# Substitutions in an antibody Fv against a Nif11 domain-containing protein

The target was a Nif11 domain-containing protein from Chlorobiaceae, possibly a single domain of the full protein.

Target sequence: MSQDSAKLFLAQMKQDKELSDKIHNAATKEDRWTIIRQEGFDFTREELDHATVTELNHFERWNWEAKLLADWL

Starting Fv: VH: EVQLVQSGAEVKKPGESLKISCKGSGYTSTNFADGWVRQMPGKGLEWMGIIDSGNSQTRYSPSFQGQVTISADKSITTAYLQWSSLKASDTAMYYCARETRVGDGYNFALWGQGTLVTVSS VL: DIVMTQTPLSSPVTLGQPASISCRSSQSLLLFNIVTLLSWLQQRPGQPPRLLIYEVSNRFSGVPDRFSGSGAGTDFTLKISRVEAEDVGVYYCMQDVQFPPTFGGGTKVEIK

This is the structural model for those sequences.
């Protein structure tokens, strides 16, 4: 449920440029979390971290950890 | 049976170009992530770079950036490693490694048989 | 780059006796406090590398149970409980926590 929401978020970030741009253009970590909830996703940082480990290949994970997943959220 | 089959051994002279290949077989997926690994004679393993065939993005280990080009043709499940101008110091065994699902994640579990490249005058 | 240091460089062993290989990383291999991305590879003479152990202690498919891995943080060990003739080769630890993946220098296991 919340774990599934984290997996769906990662899947949509790969394919939905509008969502990706909206989150990348946000000014703060707090704003990014607000956008995520407004888009209908419901997960904790821990659930996102688990989804990163299970759902992303090495190339995807290395690219996204540096920008999207580490301190960015 | 899933396999990675690399192109055959090469004997070259300094300054010549070369492109070697790594072809996957025995599966239907066209997207893959492949790394290339160098093993100089009598030495250990060195990661050269990686490619994601789905978006053709590459990353190179720092010591190999600008030295080689990695590419892929996902329609035939093949990755490539190429040099524009070989040096004698490029003499080595070259392996491709392809990630697969192992457990609940991804691991480099598929390895090609290797391509020996010999560069001598 | 994460530096991986293996000891010993060479491990001559009598058939049927144990072997132990150490690997130390320059920084923790723990990802997100969830999984430690340390693998062990075997390279038999004249063959490509072969995955033995993933995530510190999990044997890959087809790997005999005489191979076991352990460790945490920066210190890891591969053990072969009873060395067989087919175990001759070079063993490498590898991290894939951060790009580029890096390998230890290798440990040659040979029969004395």
């Amino acid at each position: 449920m919340s774990q599934d929401s984290a997996k769906l978020f990662l899947a949509q970030m790969k394919q939905d440029k509008e969502l990706s741009d909206k989150i990348h253009n946000a000014a703060t970590k707090e704003d990014r979390w607000t956008i995520i909830r407004q888009e209908g996703f419901d997960f904790t940082r821990e659930e996102l971290d688990h989804a990163t480990v299970t759902e992303l290949n090495h190339f995807e994970r290395w690219n996204w950890e540096a920008k999207l997943l580490a301190d960015w959220l | 049976e899933v396999q990675l089959v690399q192109s055959g051994a090469e004997v070259k002279k300094p300054g010549e170009s070369l492109k070697i290949s790594c072809k996957g077989s025995g599966y239907t997926s066209t997207n893959f992530a492949d790394g290339w690994v160098r093993q100089m004679p009598g030495k250990g393993l060195e990661w050269m770079g990686i490619i994601d065939s789905g978006n053709s993005q590459t990353r190179y280990s720092p010591s190999f950036q600008g030295q080689v080009t990695i590419s892929a043709d996902k329609s035939i499940t093949t990755a490539y490693l190429q040099w524009s101008s070989l040096k004698a110091s490029d003499t080595a065994m070259y392996y491709c490694a392809r990630e697969t699902r192992v457990g609940d994640g991804y691991n480099f579990a598929l390895w090609g048989q290797g391509t020996l490249v010999t560069v001598s005058s | 780059d994460i530096v991986m240091t293996q000891t010993p460089l060479s491990s001559p062993v009598t058939l049927g006796q144990p072997a132990s290989i150490s690997c130390r990383s320059s920084q923790s291999l723990l990802l997100f406090n969830i999984v430690t991305l340390l693998s062990w590879l075997q390279q038999r003479p004249g063959q490509p590398p072969r995955l033995l152990i993933y995530e510190v202690s999990n044997r890959f498919s087809g790997v005999p149970d005489r191979f076991s891995g352990s460790g945490a943080g920066t210190d890891f060990t591969l053990k072969i409980s009873r060395v067989e003739a087919e175990d001759v080769g070079v063993y490498y630890c590898m991290q894939d926590v951060q790009f580029p993946p890096t390998f230890g220098g290798g440990t040659k296991v040979e029969i004395k």

The site ran from target D49 to A66 and was mostly helical, with L56 and N57 in a connecting loop. Numbering is sequential along each chain and follows no antibody scheme. All structures, and all judgments of stronger, weaker or unchanged binding, were computed rather than measured.

## Light-chain loops and the aromatic patch

Round 1 logged three light-chain substitutions: F to T at position 32, I to L at position 34 and F to L at position 99. Predicted affinity worsened, and the starting design remained the current lead. Light-chain F32 had rested against target D49, T52, V53 and E65, whereas threonine reached only D49. Light-chain L34 traded target D49 for V53, and light-chain L99 added target H58 and F59 to its W62 contact. Losing the broad ring at position 32 may have mattered, but that change was not isolated.

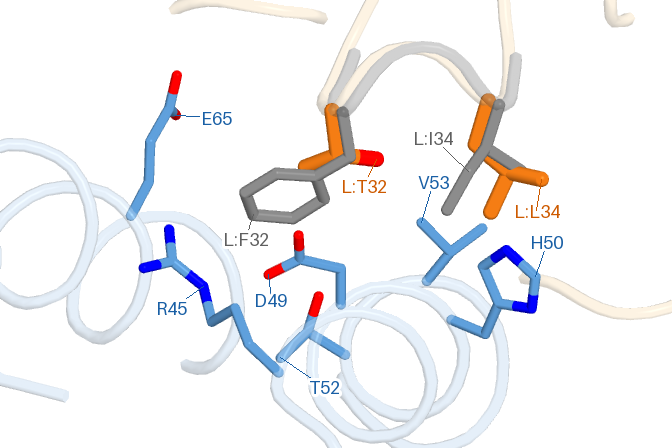
Light-chain F to T at position 32 and I to L at position 34 near target D49, H50, V53 and E65, with old side chains gray, new ones orange and target residues blue. Here and below, any dashes link polar atoms that lie close in one sampled model; the discussion ignores those that don't recur across predictions.

In round 2, heavy-chain I to V at position 50, applied to the current lead, was predicted to be roughly binding-neutral and was not kept. Both side chains lay against target F59 and W62, suggesting that this aromatic patch tolerated a slightly smaller branched hydrophobe.

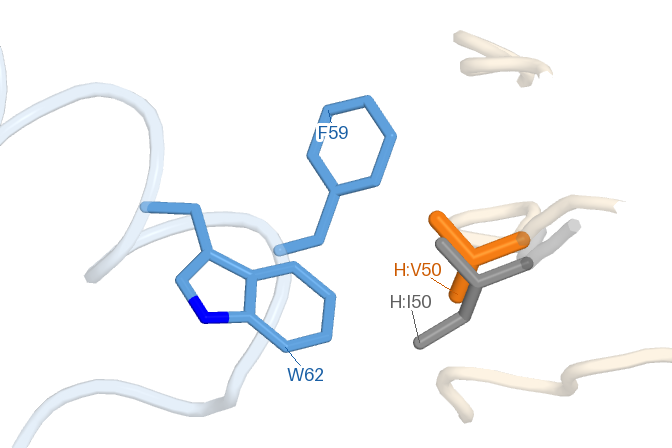
Heavy-chain I to V at position 50, with target F59 and W62.

## Around the target's connecting loop

Round 3 swapped in heavy-chain Y to W at position 106, and the Fv ended up a stronger predicted binder, becoming the current lead. In CDR-H3, tyrosine had leaned on target L56 and N57. Tryptophan kept those contacts and hydrogen-bonded to the backbone of target T54, while its own backbone bonded to target H58. The indole probably suited this spot by pairing a wide surface with an NH donor.

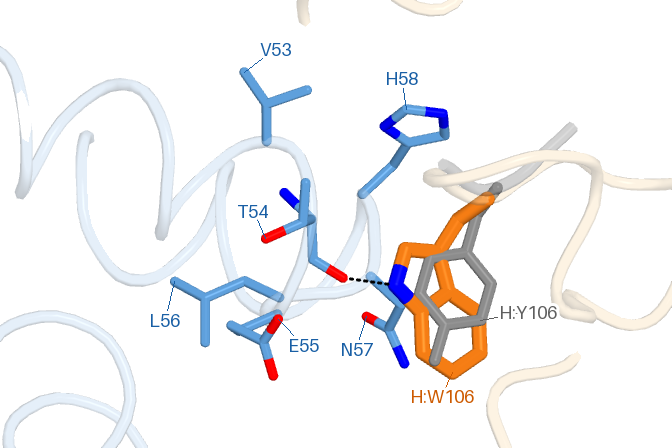
Heavy-chain Y to W at position 106, with target T54, L56, N57 and H58.

Introduced together in round 4, heavy-chain A to V at position 33 and Q to N at position 57 compromised the computed affinity, so the lead stood. In CDR-H1, alanine had only grazed target N57 and F59, and valine settled against target N57. In CDR-H2, the shorter amide stayed on target F59 but lost glutamine's hydrogen bond to target N63. Heavy-chain W106 also slipped off target L56. Either substitution could have been responsible.

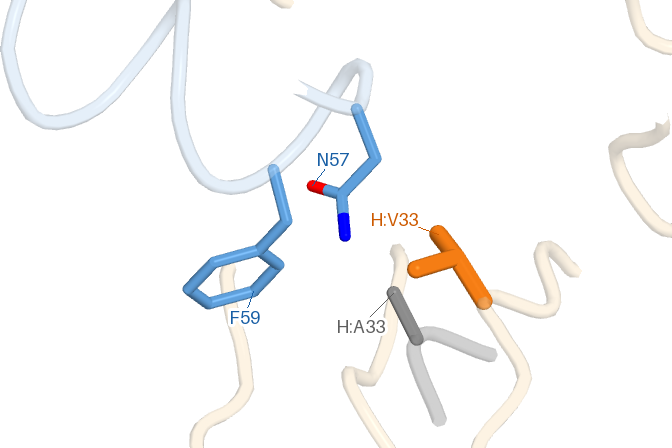
Heavy-chain A to V at position 33, with target N57 and F59.

## The light chain beside target R61

In round 5, predicted binding under light-chain V to W at position 97 was essentially preserved, and the lead kept valine. Either residue hydrogen-bonded to target R61 and W62 through its own backbone, which may explain why this CDR-L3 position accepted a much larger side chain without benefit.

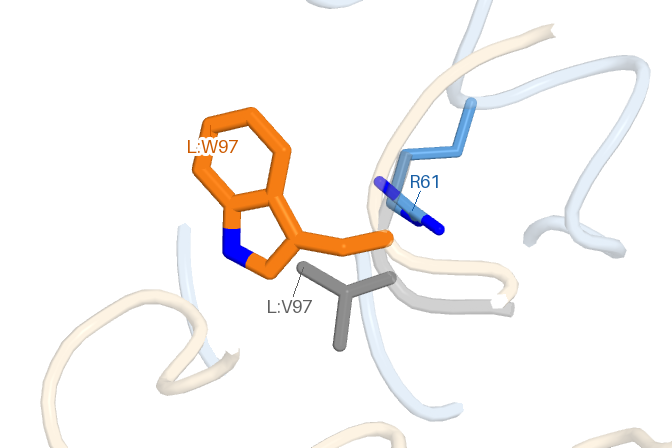
Light-chain V to W at position 97, with target R61.

Round 6 considered light-chain L to T at position 31. Relative to the current lead, modelled affinity was sharply lowered, and the variant was dropped. This CDR-L1 leucine had lain against target R61, while threonine made no lasting contact with the target. Heavy-chain W106 also lost its hold on target L56 and H58. Threonine was probably too short and polar to cover the aliphatic stem of the arginine.

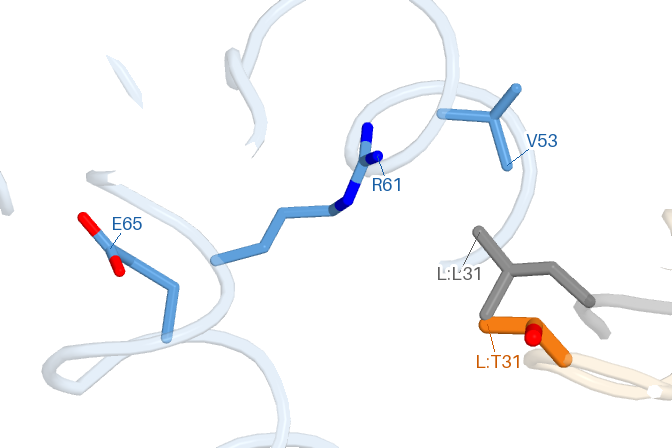
Light-chain L to T at position 31, with target V53, R61 and E65.

## The heavy chain around target N57 and F59

Round 7 logged heavy-chain A to V at position 33 alone. Predicted affinity worsened, leaving the lead unchanged. Valine again pressed on target N57, but heavy-chain E99 exchanged a hydrogen bond to the target F59 backbone for one to H58, and heavy-chain W106 lost contact with target L56 and its bond to H58. The added bulk may have unsettled CDR-H3, which could also account for round 4.

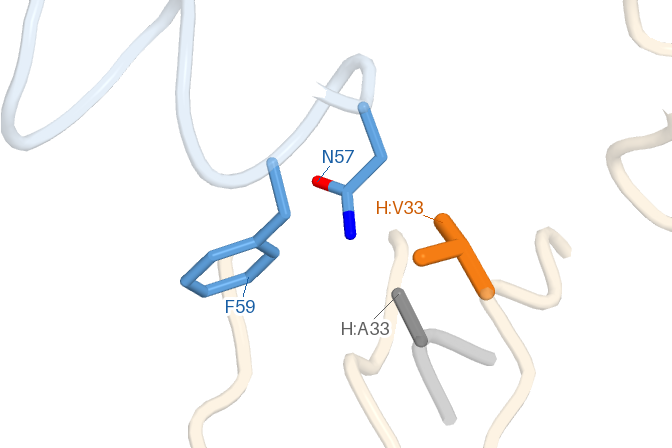
Heavy-chain A to V at position 33, beside target N57 and F59.

Applied to the current lead in round 8, heavy-chain D to M at position 52 disfavored modelled binding and was discarded. The CDR-H2 aspartate had touched target F59 while sitting near the like charge of target E60. Methionine kept the F59 contact and removed that apparent repulsion, so the contacts did not explain the result.

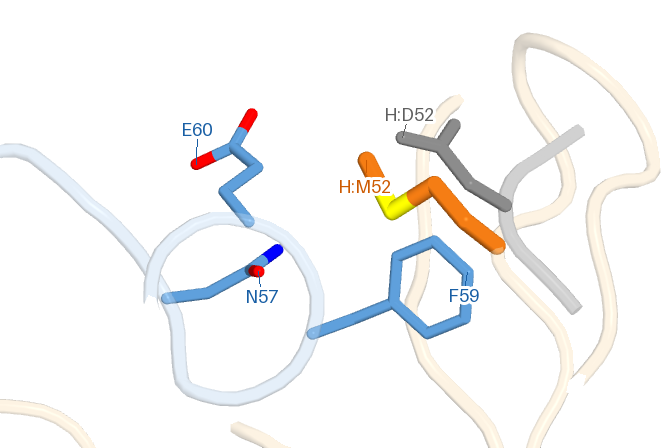
Heavy-chain D to M at position 52, with target N57, F59 and E60.

Round 9 swapped in three heavy-chain substitutions: A to V at position 33, Q to N at position 57 and G to L at position 105. The Fv came out a stronger predicted binder, and all three were carried forward. As before, heavy-chain V33 met target N57, and heavy-chain N57 lacked the bond to target N63. In CDR-H3, glycine had scarcely reached target V53, whereas leucine made nonpolar contact with it.

Only this leucine separated the variant from that of round 4, so it earned the credit in this background. Covering V53 was a plausible reason, although heavy-chain D52 also gained a hydrogen bond to target N57.

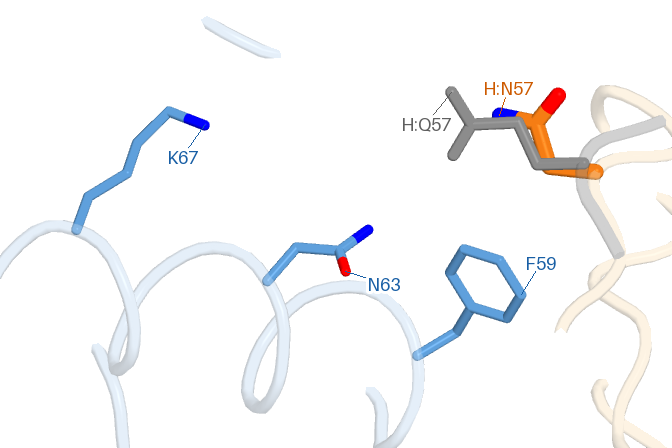
Heavy-chain Q to N at position 57, with target F59, N63 and K67.

## Target H58 and the neighboring helices

Introduced in round 10, heavy-chain E to Q at position 99 and light-chain D to L at position 96 improved the predicted affinity, and this variant became the current lead. Both acids had hydrogen-bonded to the side chain of target H58. Glutamine instead lay against that histidine, kept a bond to its backbone and added one to target N57. Leucine nestled against target H58 and W62, with its backbone still bonded to target R61 and W62.

Burying carboxylates carries a desolvation cost, so neutral neighbors may have suited the histidine better. The share of each substitution was not resolved.

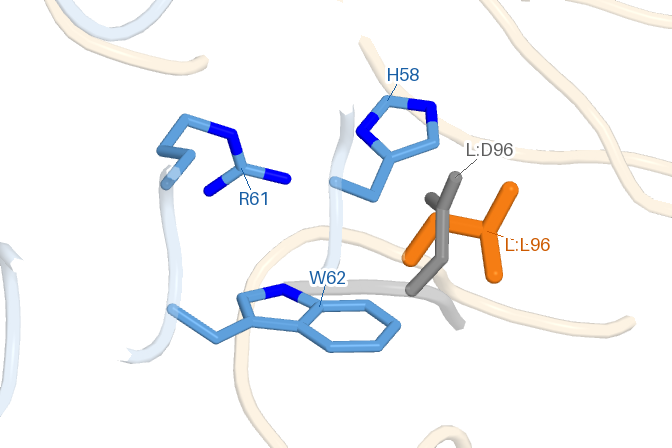
Light-chain D to L at position 96, with target H58, R61 and W62.

In round 11, computed binding under light-chain F to Y at position 32 and L to G at position 96 was severely impaired, and neither was kept. Tyrosine retained the ring's contacts with target D49 and V53 and added a hydrogen bond to E65. Glycine preserved the backbone bonds but gave up leucine's contact with target H58 and W62. A cavity or a looser CDR-L3 seemed the likelier cause, though tyrosine could not be cleared.

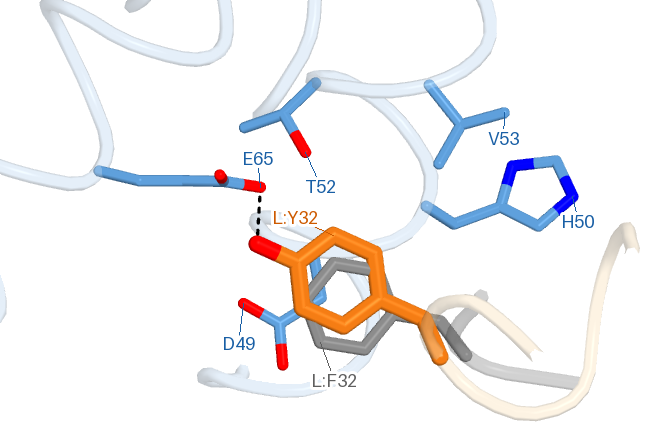
Light-chain F to Y at position 32, with target D49, V53 and E65.

Round 12 considered heavy-chain N to S at position 107, with light-chain L to W at position 31 and V to Y at position 35. Expected affinity fell far below that of the current lead, which was retained. Serine lost asparagine's faint contact with target H58. Tryptophan added target E65 to leucine's V53 and R61 contacts, and tyrosine covered target H50 and V53 where valine had only brushed V53. However, light-chain F32 left target V53 and light-chain L37 left target H58. The large rings may have displaced their neighbors, but no substitution was isolated.

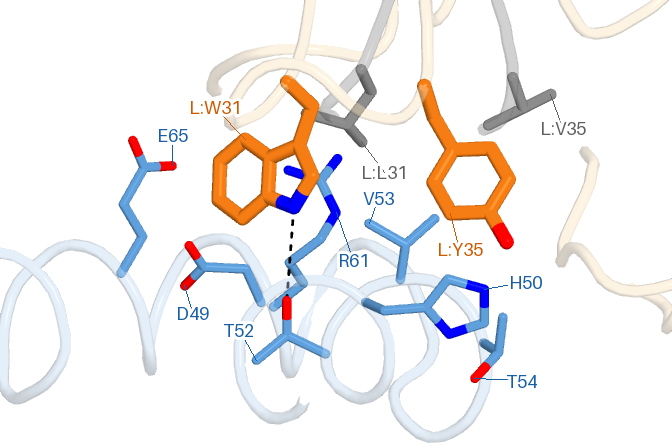
Light-chain L to W at position 31 and V to Y at position 35, with target H50, V53, R61 and E65.

Round 13 logged heavy-chain Q to D at position 99 and light-chain I to V at position 34. Predicted affinity worsened greatly, and the pair was dropped. Aspartate held the bond to the target H58 backbone but lost glutamine's bond to target N57 and its close fit against both residues. Valine touched target H50 and V53, as isoleucine had. This pointed to the shorter, charged aspartate without proving it responsible.

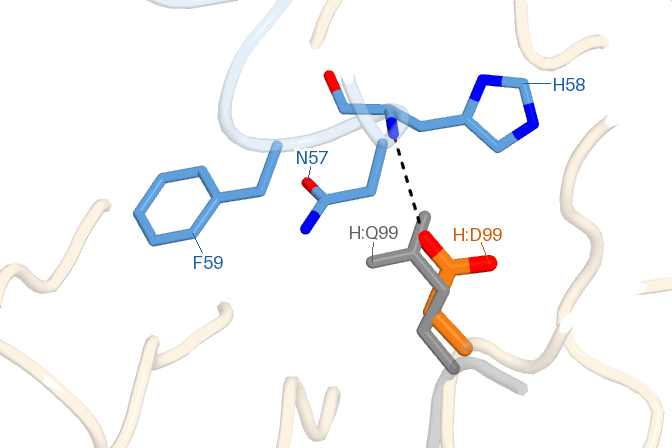
Heavy-chain Q to D at position 99, with target N57, H58 and F59.

## The rim near target F59, W62 and N63

Applied in round 14, heavy-chain N to F at position 57 and light-chain Q to V at position 98 disfavored predicted binding, so the lead stood. Heavy-chain position 57 only skimmed target F59 and N63 before and after. Light-chain position 98 stayed at the fringe of target W62 and lost a marginal contact with E65. These small differences offered no clear explanation.

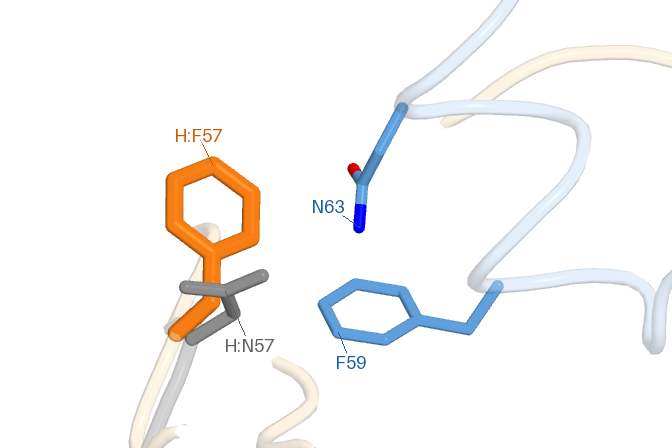
Heavy-chain N to F at position 57, with target F59 and N63.

Round 15 swapped in heavy-chain V to K at position 33 and R to D at position 59, giving a much weaker predicted binder that was set aside. Both positions still touched target F59, but arginine's hydrogen bond to the target W62 backbone disappeared. Aspartate could not replace that donor, and lysine may have been costly to bury; either could have contributed.

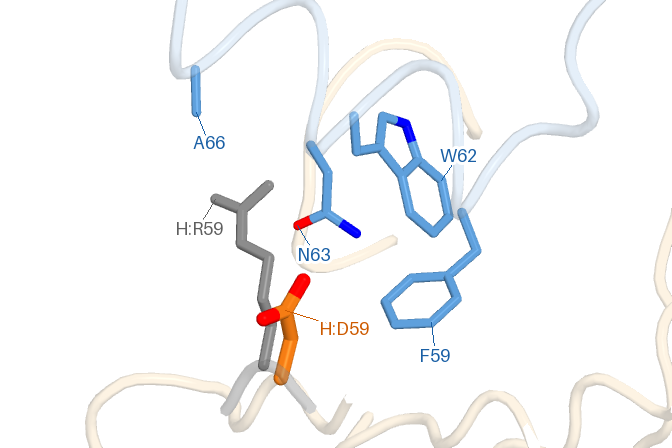
Heavy-chain R to D at position 59, with target F59, W62, N63 and A66.

## The whole interface

The best design overall came from round 10 and was predicted to bind far better than the start. It differed by heavy-chain V33, N57, Q99, L105 and W106 and light-chain L96, and its interface was modelled with confidence.

Final Fv: VH: EVQLVQSGAEVKKPGESLKISCKGSGYTSTNFVDGWVRQMPGKGLEWMGIIDSGNSNTRYSPSFQGQVTISADKSITTAYLQWSSLKASDTAMYYCARQTRVGDLWNFALWGQGTLVTVSS VL: DIVMTQTPLSSPVTLGQPASISCRSSQSLLLFNIVTLLSWLQQRPGQPPRLLIYEVSNRFSGVPDRFSGSGAGTDFTLKISRVEAEDVGVYYCMQLVQFPPTFGGGTKVEIK

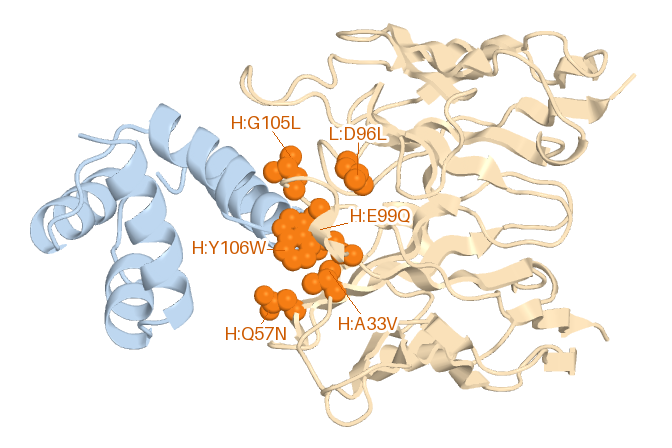
The final complex, with the target pale blue, the binder pale orange and side chains that differ from the start as orange spheres.

Around target N57, H58 and W62, the predictions favored neutral, space-filling partners: heavy-chain W106, and heavy-chain Q99 together with light-chain L96. They also preferred leucine to glycine at heavy-chain position 105, although its contact with target V53 was not steady in the final model.

Target F59 and W62 were covered by nonpolar residues, including heavy-chain I50 and light-chain F99 and P101, with heavy-chain R59 supplying a hydrogen bond. Along target D49, H50, V53 and R61, the favored light-chain set was a mid-sized aliphatic L31, an aromatic F32 and a branched I34. Light-chain position 97 contributed through its backbone and accepted either valine or tryptophan.

The predictions argued against threonine at light-chain position 31, methionine at heavy-chain position 52, and valine introduced alone at heavy-chain position 33. Combined substitutions argued less directly against glycine at light-chain position 96, bulky rings at light-chain positions 31 and 35, acids at heavy-chain positions 59 and 99, and lysine at heavy-chain position 33.